Scientist: The target is xanthine phosphoribosyltransferase from a Methylocystaceae bacterium: MKYEMISWARFHQDCRLLAEKLNSLGSFSTLIAVTRGGLAPAAILARELDIRIVETIGIKSYEQETQRGAASVIKGLSGAIATRPVEEILVIDDLADTGTTAQALRRILPGATFVAPYVKPQGACFIDHFIAQFPQDVWIYFPWDTDQDSLYRAPLARKEGAGV

The starting nanobody, numbered sequentially along its chain, is: QVQLQESGGGLVQPGGSLRLSCAASGDTSNIYSVGWYRQAPGHQRELVAVKYSNGLTTYTESVKGRFTISRDNARKMVYLQMNSLKPEDTAVYYCNAVVVTTSGGYLDYNFYWGQGTQVTVSS

The predicted pose of the binder on its target:
Amino acid sequence: MKYEMISWARFHQDCRLLAEKLNSLGSFSTLIAVTRGGLAPAAILARELDIRIVETIGIKSYEQETQRGAASVIKGLSGAIATRPVEEILVIDDLADTGTTAQALRRILPGATFVAPYVKPQGACFIDHFIAQFPQDVWIYFPWDTDQDSLYRAPLARKEGAGV
Amino acid sequence: QVQLQESGGGLVQPGGSLRLSCAASGDTSNIYSVGWYRQAPGHQRELVAVKYSNGLTTYTESVKGRFTISRDNARKMVYLQMNSLKPEDTAVYYCNAVVVTTSGGYLDYNFYWGQGTQVTVSS
Repeated sequence: MKYEMISWARFHQDCRLLAEKLNSLGSFSTLIAVTRGGLAPAAILARELDIRIVETIGIKSYEQETQRGAASVIKGLSGAIATRPVEEILVIDDLADTGTTAQALRRILPGATFVAPYVKPQGACFIDHFIAQFPQDVWIYFPWDTDQDSLYRAPLARKEGAGV
Repeated sequence: QVQLQESGGGLVQPGGSLRLSCAASGDTSNIYSVGWYRQAPGHQRELVAVKYSNGLTTYTESVKGRFTISRDNARKMVYLQMNSLKPEDTAVYYCNAVVVTTSGGYLDYNFYWGQGTQVTVSS
């Protein structure tokens, strides 16, 4: 019911603020983007922090009550990650809602720095640095999911489920 | 594929102790880490303790100094010694293992879960 729309301009500005904060904290040699939402902020952070080693990881979370908070990796990391100092690894997502993804990734990369431009209360404790916090019951529309005339535009490749 | 079975849960008074056990079976050769999670009613499953194959151990702050994770690789057992138990520790406790496999030059991290064991701390 409640909504927050994030424009490209705001998103870009917030990610630059996040990069500025991170730059003051030290050097990062590797950036891991949580797919898919982490791809956009990763592009900005990698540029601003001058990080050339960028990887992706895909996480699936479970929604059933008895498994809520559990997760699985659906796209792993390159073997080279094992040779990198974990304290120089930065993990970026667009939003930490429940924190399920961040909690699972902290299991894989203990000691890495976890960041997102935006958090909600349930996810905030799993994120080391963020720019804005939204209420838990607010749906966030990112600029890649929206249209000028609508809150949400479905992916072009998604077929309608009519007439099954 | 890894199967995990917990045991040792039960009812205990505040200040008491319990030792949870987790038996691992199946293909355990590439275990990256083992751990314990817990889930109280109405809450998400949360991480409690992890032991990595390199020897590193980590604990959530609320159990640090009270809980100890250990592993017997020869017996394929994972343990959680829980001391000075508090009512806030009441939850279903889940054993977990993360197995790393290599596919196409990538490290795939597979999470395996047990069925859970109830721990109740109550007068």

Colleague: Every structure and binding effect we discuss is a computational prediction, not a measurement.

Scientist: The first step combines p.Asn96Asp and p.Leu107Tyr in the binder's CDR3. Asn96 hydrogen-bonds to target Arg107, while Leu107 pairs backbones with target Leu77 and touches Gly79. What happens?

Colleague: The calculation favors the pair, which becomes the current lead. Asp96 forms a salt bridge with target Arg107, and Tyr107 additionally reaches target Ala82 and Thr83. Either charge pairing or broader packing could explain the gain.

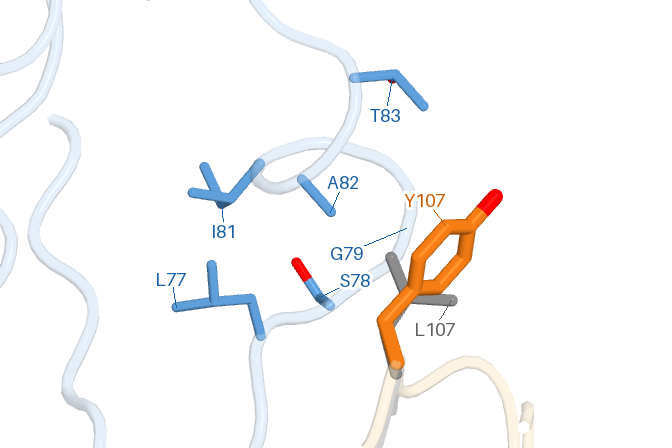
The p.Leu107Tyr change near target Leu77, Gly79, Ala82 and Thr83, with the old side chain gray, the new orange and target residues blue. The close-ups each come from a single predicted structure, whose polar contacts are dashed; some don't hold up in repeat predictions, and the text doesn't count them.

Scientist: What about p.Tyr109Ser? Binder Tyr109 lies against target Val73 and Ile108 and shares a backbone hydrogen bond with Val73.

Colleague: It is strongly disfavored, and no reliable binding arrangement emerges. Serine is probably too small and polar to cover those hydrophobic residues.

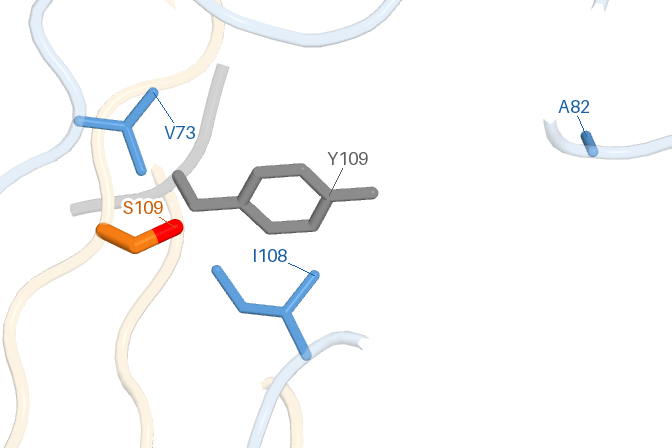
The p.Tyr109Ser change beside target Val73 and Ile108.

Scientist: Suppose that ring is replaced through p.Tyr109Asn, alongside p.Tyr52Glu in CDR2. Binder Tyr52 touches target Arg107 and Pro110 and hydrogen-bonds to the arginine's backbone.

Colleague: The calculation heavily disfavors this and cannot place the binder with confidence. Two aromatic surfaces disappear together, and either loss could be responsible.

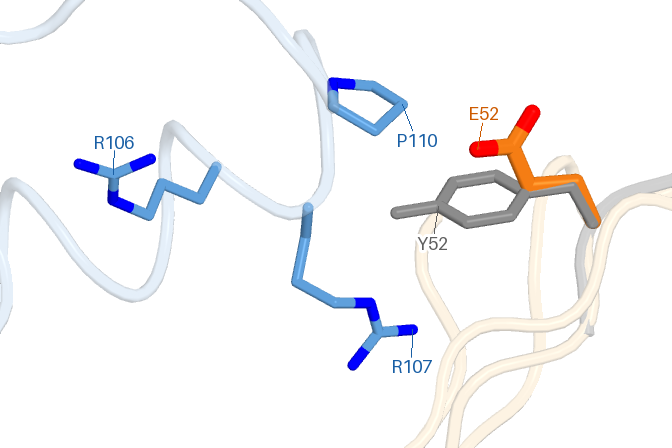
The p.Tyr52Glu change, laid onto the earlier pose, near target Arg107 and Pro110.

Scientist: And p.Tyr109Val with p.Leu56Glu? Leu56, in CDR2, rests against target Pro110.

Colleague: Again strongly disfavored, with no dependable pose. Valine is hydrophobic but may lack the ring's reach, although the glutamate could also hurt.

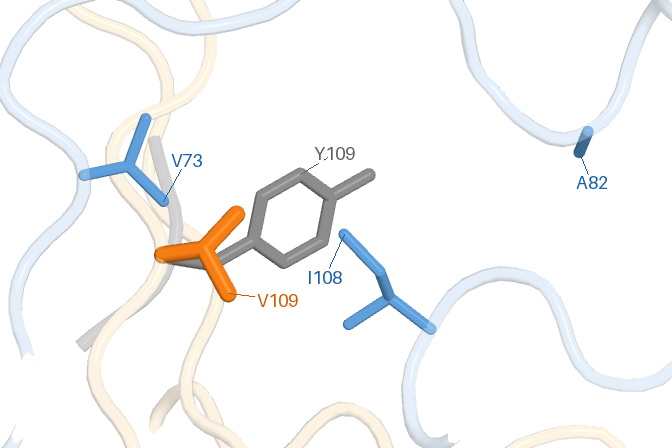
The p.Tyr109Val change beside target Val73 and Ile108.

Scientist: Next come p.Val50His and p.Val98Tyr. Binder Val50 sits against target Arg107, which binder Val98 only grazes.

Colleague: They are disfavored by a wide margin, and the binder's placement becomes uncertain. Larger side chains may crowd the arginine, though neither change is tested alone.

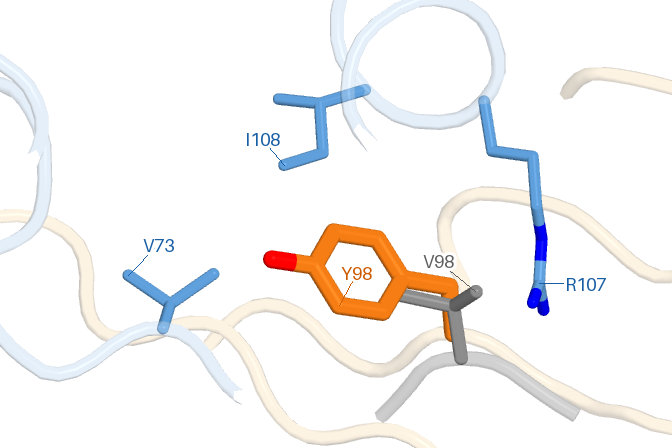
The p.Val98Tyr change near target Val73, Arg107 and Ile108.

Scientist: How do p.Tyr107Leu and p.Tyr109Phe fare? The first tyrosine covers target Gly79, Ala82 and Thr83, the second Val73 and Ile108.

Colleague: The calculation has no clear preference, so the current lead stays. Phe109 keeps the tyrosine's contacts, suggesting that the hydroxyl is dispensable. Leu107 gives up target Ala82 and Thr83, hinting that this extra packing matters little.

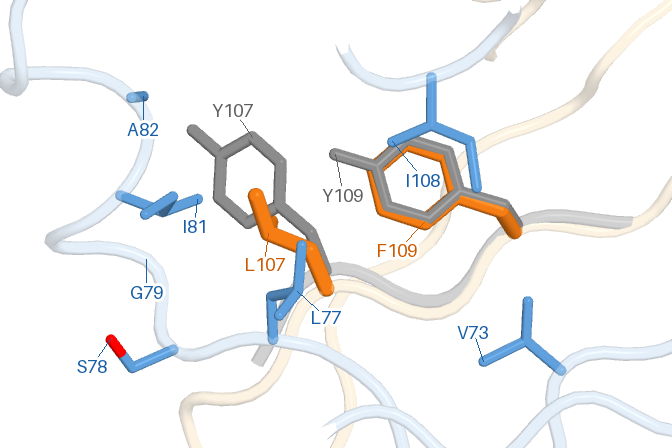
The p.Tyr107Leu and p.Tyr109Phe changes near target Val73, Gly79, Ala82 and Ile108.

Scientist: What does p.Tyr52Leu do, replacing the ring beside target Arg107 and Pro110?

Colleague: It comes out about even and is not kept. Leu52 retains target Pro110 but loses Arg107. Binder Ser33 picks up a hydrogen bond to that arginine's backbone, which may compensate.

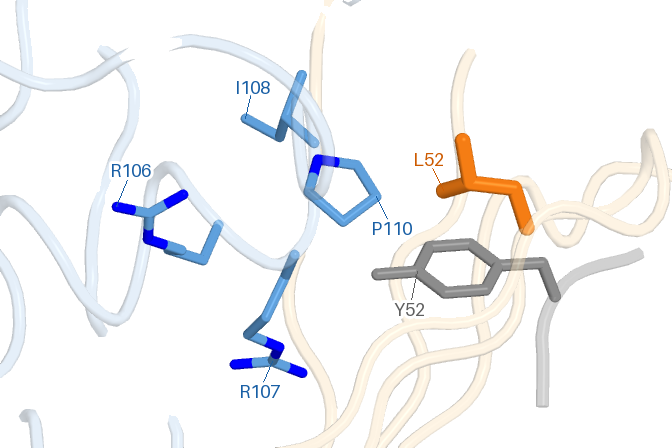
The p.Tyr52Leu change beside target Arg107 and Pro110.

Scientist: Then there is p.Asp108Tyr in CDR3, where the aspartate just brushes target Gly76.

Colleague: The calculation strongly favors it, making this the current lead. Tyr108 lies along target Ile74, Lys75 and Gly76, and binder Asn110 gains a hydrogen bond to target Ser72. The ring likely turns an underused position into a packing surface against the target's strand.

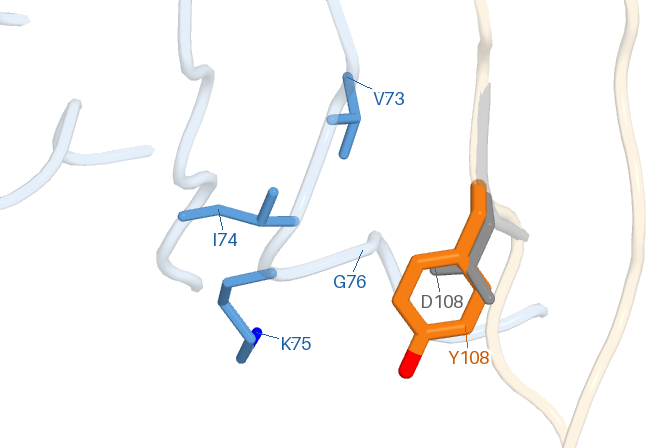
The p.Asp108Tyr change along target Ile74, Lys75 and Gly76.

Scientist: Nearby are p.Tyr106Asp and p.Asn110Asp. Binder Tyr106 contacts target Leu77 and Ser78, and Asn110 has that bond to Ser72.

Colleague: The pair is neither favored nor disfavored, and is left behind. Asp106 still touches target Leu77 and Asp110 still bonds to target Ser72, which may be enough at these positions.

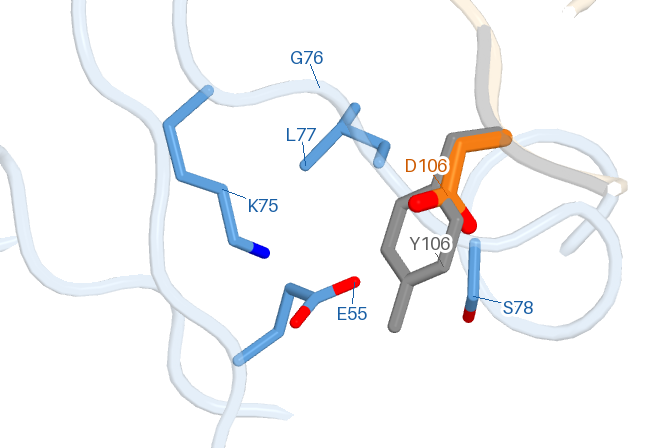
The p.Tyr106Asp change near target Leu77 and Ser78.

Scientist: And p.Tyr52Ser? In the current lead, that tyrosine touches target Pro110 and bonds to the backbone of Arg107.

Colleague: This is disfavored by the calculation. Ser52 makes no lasting contact, and binder Tyr37 loses its hydrogen bond to target Arg107. Since leucine is tolerated, the position seems to need enough bulk to reach the proline.

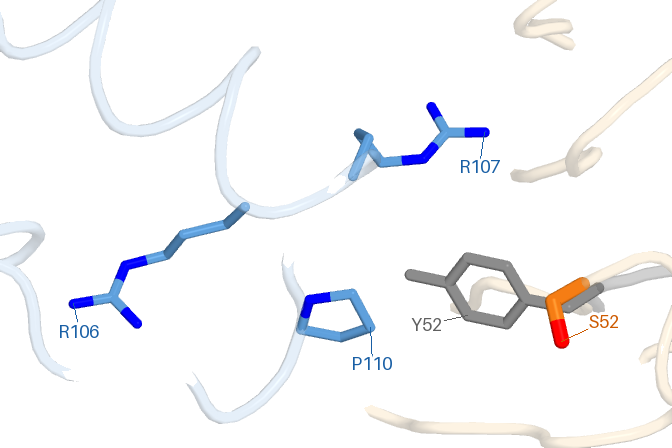
The p.Tyr52Ser change near target Arg107 and Pro110.

Scientist: What of p.Tyr112Trp, where the CDR3 tyrosine skims target Arg68 and Gly69?

Colleague: The calculation is indifferent, and the current lead stands. Trp112 only brushes target Gly69 and Ala70, so the position appears peripheral.

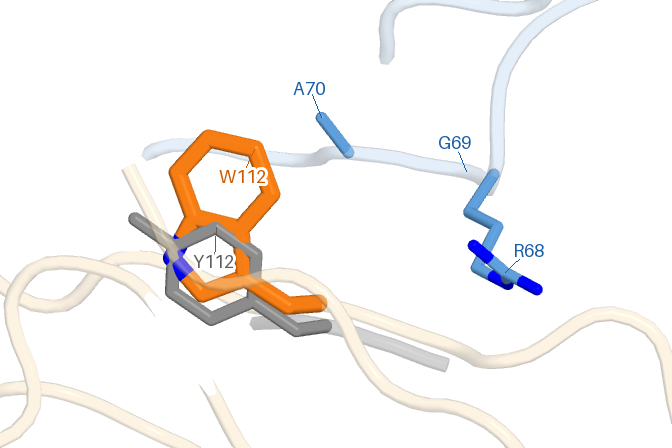
The p.Tyr112Trp change near target Arg68, Gly69 and Ala70.

Scientist: Now take p.Gly35Ala with p.Tyr52Trp. Gly35, in CDR1, hardly meets target Arg107, while Tyr52 bonds to that residue's backbone and touches Pro110.

Colleague: Together they are favored, and both enter the current lead. Trp52 keeps those contacts and adds packing against the arginine, while binder Leu56 regains target Pro110. Ala35 remains in marginal contact. The larger ring is a plausible cause, but the step does not separate the two changes.

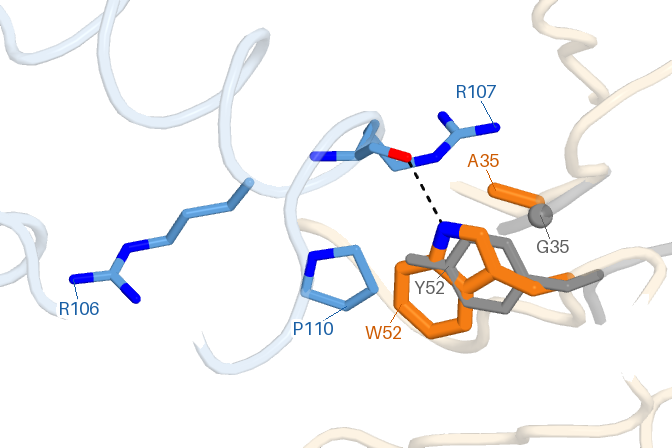
The p.Tyr52Trp and p.Gly35Ala changes around target Arg107 and Pro110.

Scientist: Consider p.Gly105Tyr with p.Tyr109Ser. Binder Gly105 pairs backbones with target Gly79, and Tyr109 still covers target Val73 and Ile108.

Colleague: The calculation sharply disfavors them and finds no trustworthy pose. The serine does similar damage alone, so this says little about position 105.

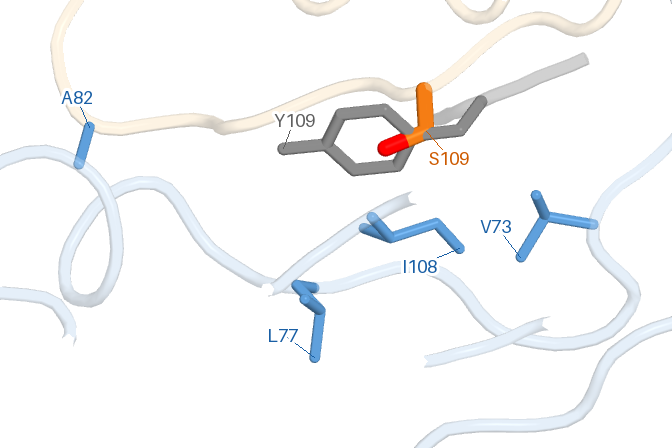
The p.Tyr109Ser change among target Val73, Leu77 and Ile108.

Scientist: What if that same tyrosine undergoes p.Tyr109Pro alone?

Colleague: That is strongly disfavored. Pro109 still touches target Val73 and Ile108, but the backbone bond to Val73 disappears, as does the one between binder Phe111 and target Ala71. Proline lacks an amide hydrogen and constrains the chain, so it probably disrupts the backbone pairing.

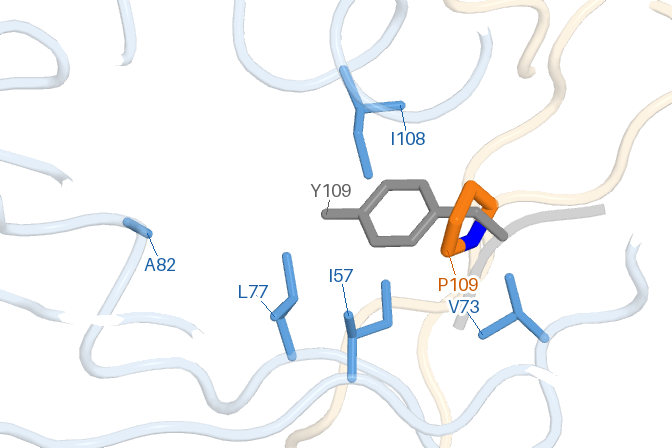
The p.Tyr109Pro change beside target Val73 and Ile108.

Scientist: How about p.Tyr32Asp with p.Gly105Gln? Tyr32, in CDR1, leans on target Ile108 and bonds to its backbone, while Gly105 pairs with target Gly79.

Colleague: The calculation disfavors the combination. Gln105 preserves the backbone bond, but Asp32 loses target Ile108 and merely grazes Arg107. Losing the tyrosine looks the likelier cause, though the glutamine may contribute.

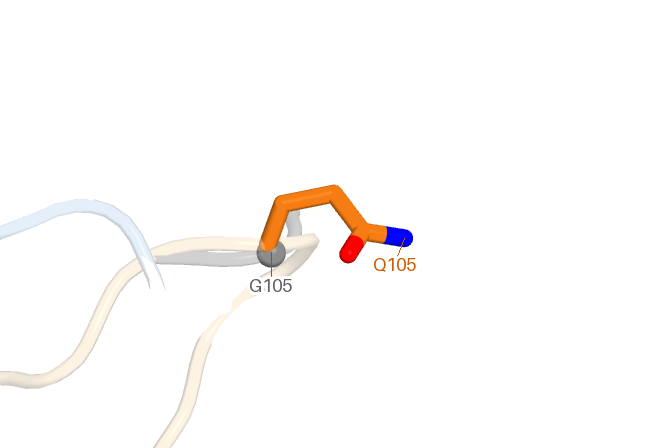
The p.Gly105Gln change, with no target residue close enough to draw.

Scientist: Next, p.Ala35Ser and p.Tyr109Gly replace the alanine at the edge of target Arg107 and the ring over target Val73 and Ile108.

Colleague: They are heavily disfavored, leaving no convincing arrangement of the complex. Removing the ring fits the earlier losses at binder position 109, while the effect of Ser35 is unknown.

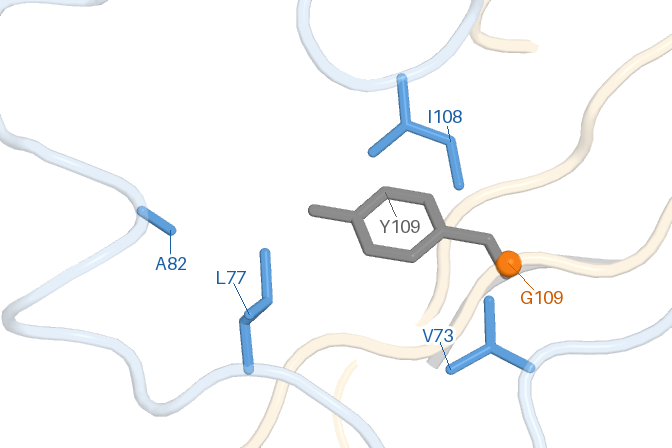
The p.Tyr109Gly change beside target Val73 and Ile108.

Scientist: And p.Tyr108Thr with p.Tyr109Thr? Binder Tyr108 now covers target Val73, Lys75 and Gly76, and its neighbor covers Val73 and Ile108.

Colleague: The calculation disfavors this greatly, and the pose is unresolved. Threonine suits strands, but probably cannot replace the surface these rings bury.

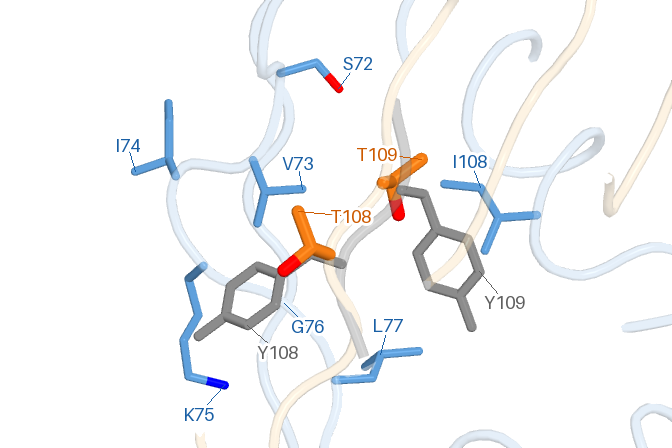
The p.Tyr108Thr and p.Tyr109Thr changes near target Val73, Lys75, Gly76 and Ile108.

Scientist: What follows from p.Trp52Tyr with p.Tyr108Arg? The tryptophan contacts target Arg107 and Pro110, and the tyrosine target Val73, Lys75 and Gly76.

Colleague: The pair is strongly disfavored, and the binder shifts. Arg108 forms a salt bridge with target Glu63 and contacts Ala70 and Ser72, while Tyr52 meets target Val86 and Pro110. Since earlier leads carry Tyr52, the arginine is the likelier cause of the shift. Its new salt bridge apparently cannot repay the lost packing.

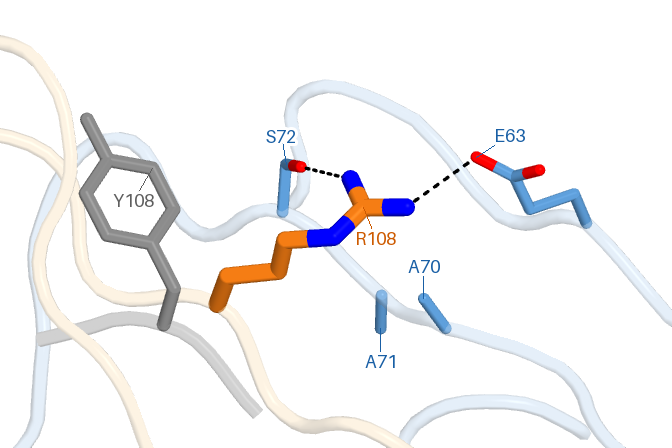
The p.Tyr108Arg change, with the old binder laid onto the new pose, near target Glu63, Ala70 and Ser72.

Scientist: Which design comes out best overall?

Colleague: The one carrying p.Gly35Ala, p.Tyr52Trp, p.Asn96Asp, p.Leu107Tyr and p.Asp108Tyr. It is strongly favored over the start, with a confidently predicted interface: QVQLQESGGGLVQPGGSLRLSCAASGDTSNIYSVAWYRQAPGHQRELVAVKWSNGLTTYTESVKGRFTISRDNARKMVYLQMNSLKPEDTAVYYCDAVVVTTSGGYYYYNFYWGQGTQVTVSS

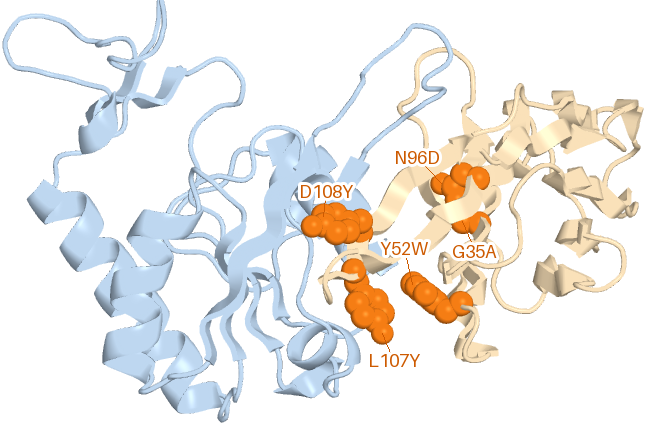
The whole final complex, target pale blue and binder pale orange, with side chains that differ from the start as orange spheres.

Scientist: So what does this target want from a binder?

Colleague: The predictions favor a CDR3 that pairs backbones with target Ala71, Val73, Leu77 and Gly79 and lays aromatic rings along that stretch. Binder Tyr108 gives the clearest gain, and position 109 appears to need tyrosine or phenylalanine over target Val73 and Ile108.

They also favor surrounding target Arg107, with a salt bridge from binder Asp96, hydrogen bonds from Ser33 and Tyr37, and a bulky residue such as tryptophan at 52 reaching target Pro110. Binder Tyr32 seems worth keeping, whereas positions 106, 107, 110 and 112 tolerate the changes tried.

The predictions argue against small residues or proline at binder position 109 and serine at 52. On the evidence of paired changes, they also discourage arginine at 108 and enlarging both 50 and 98.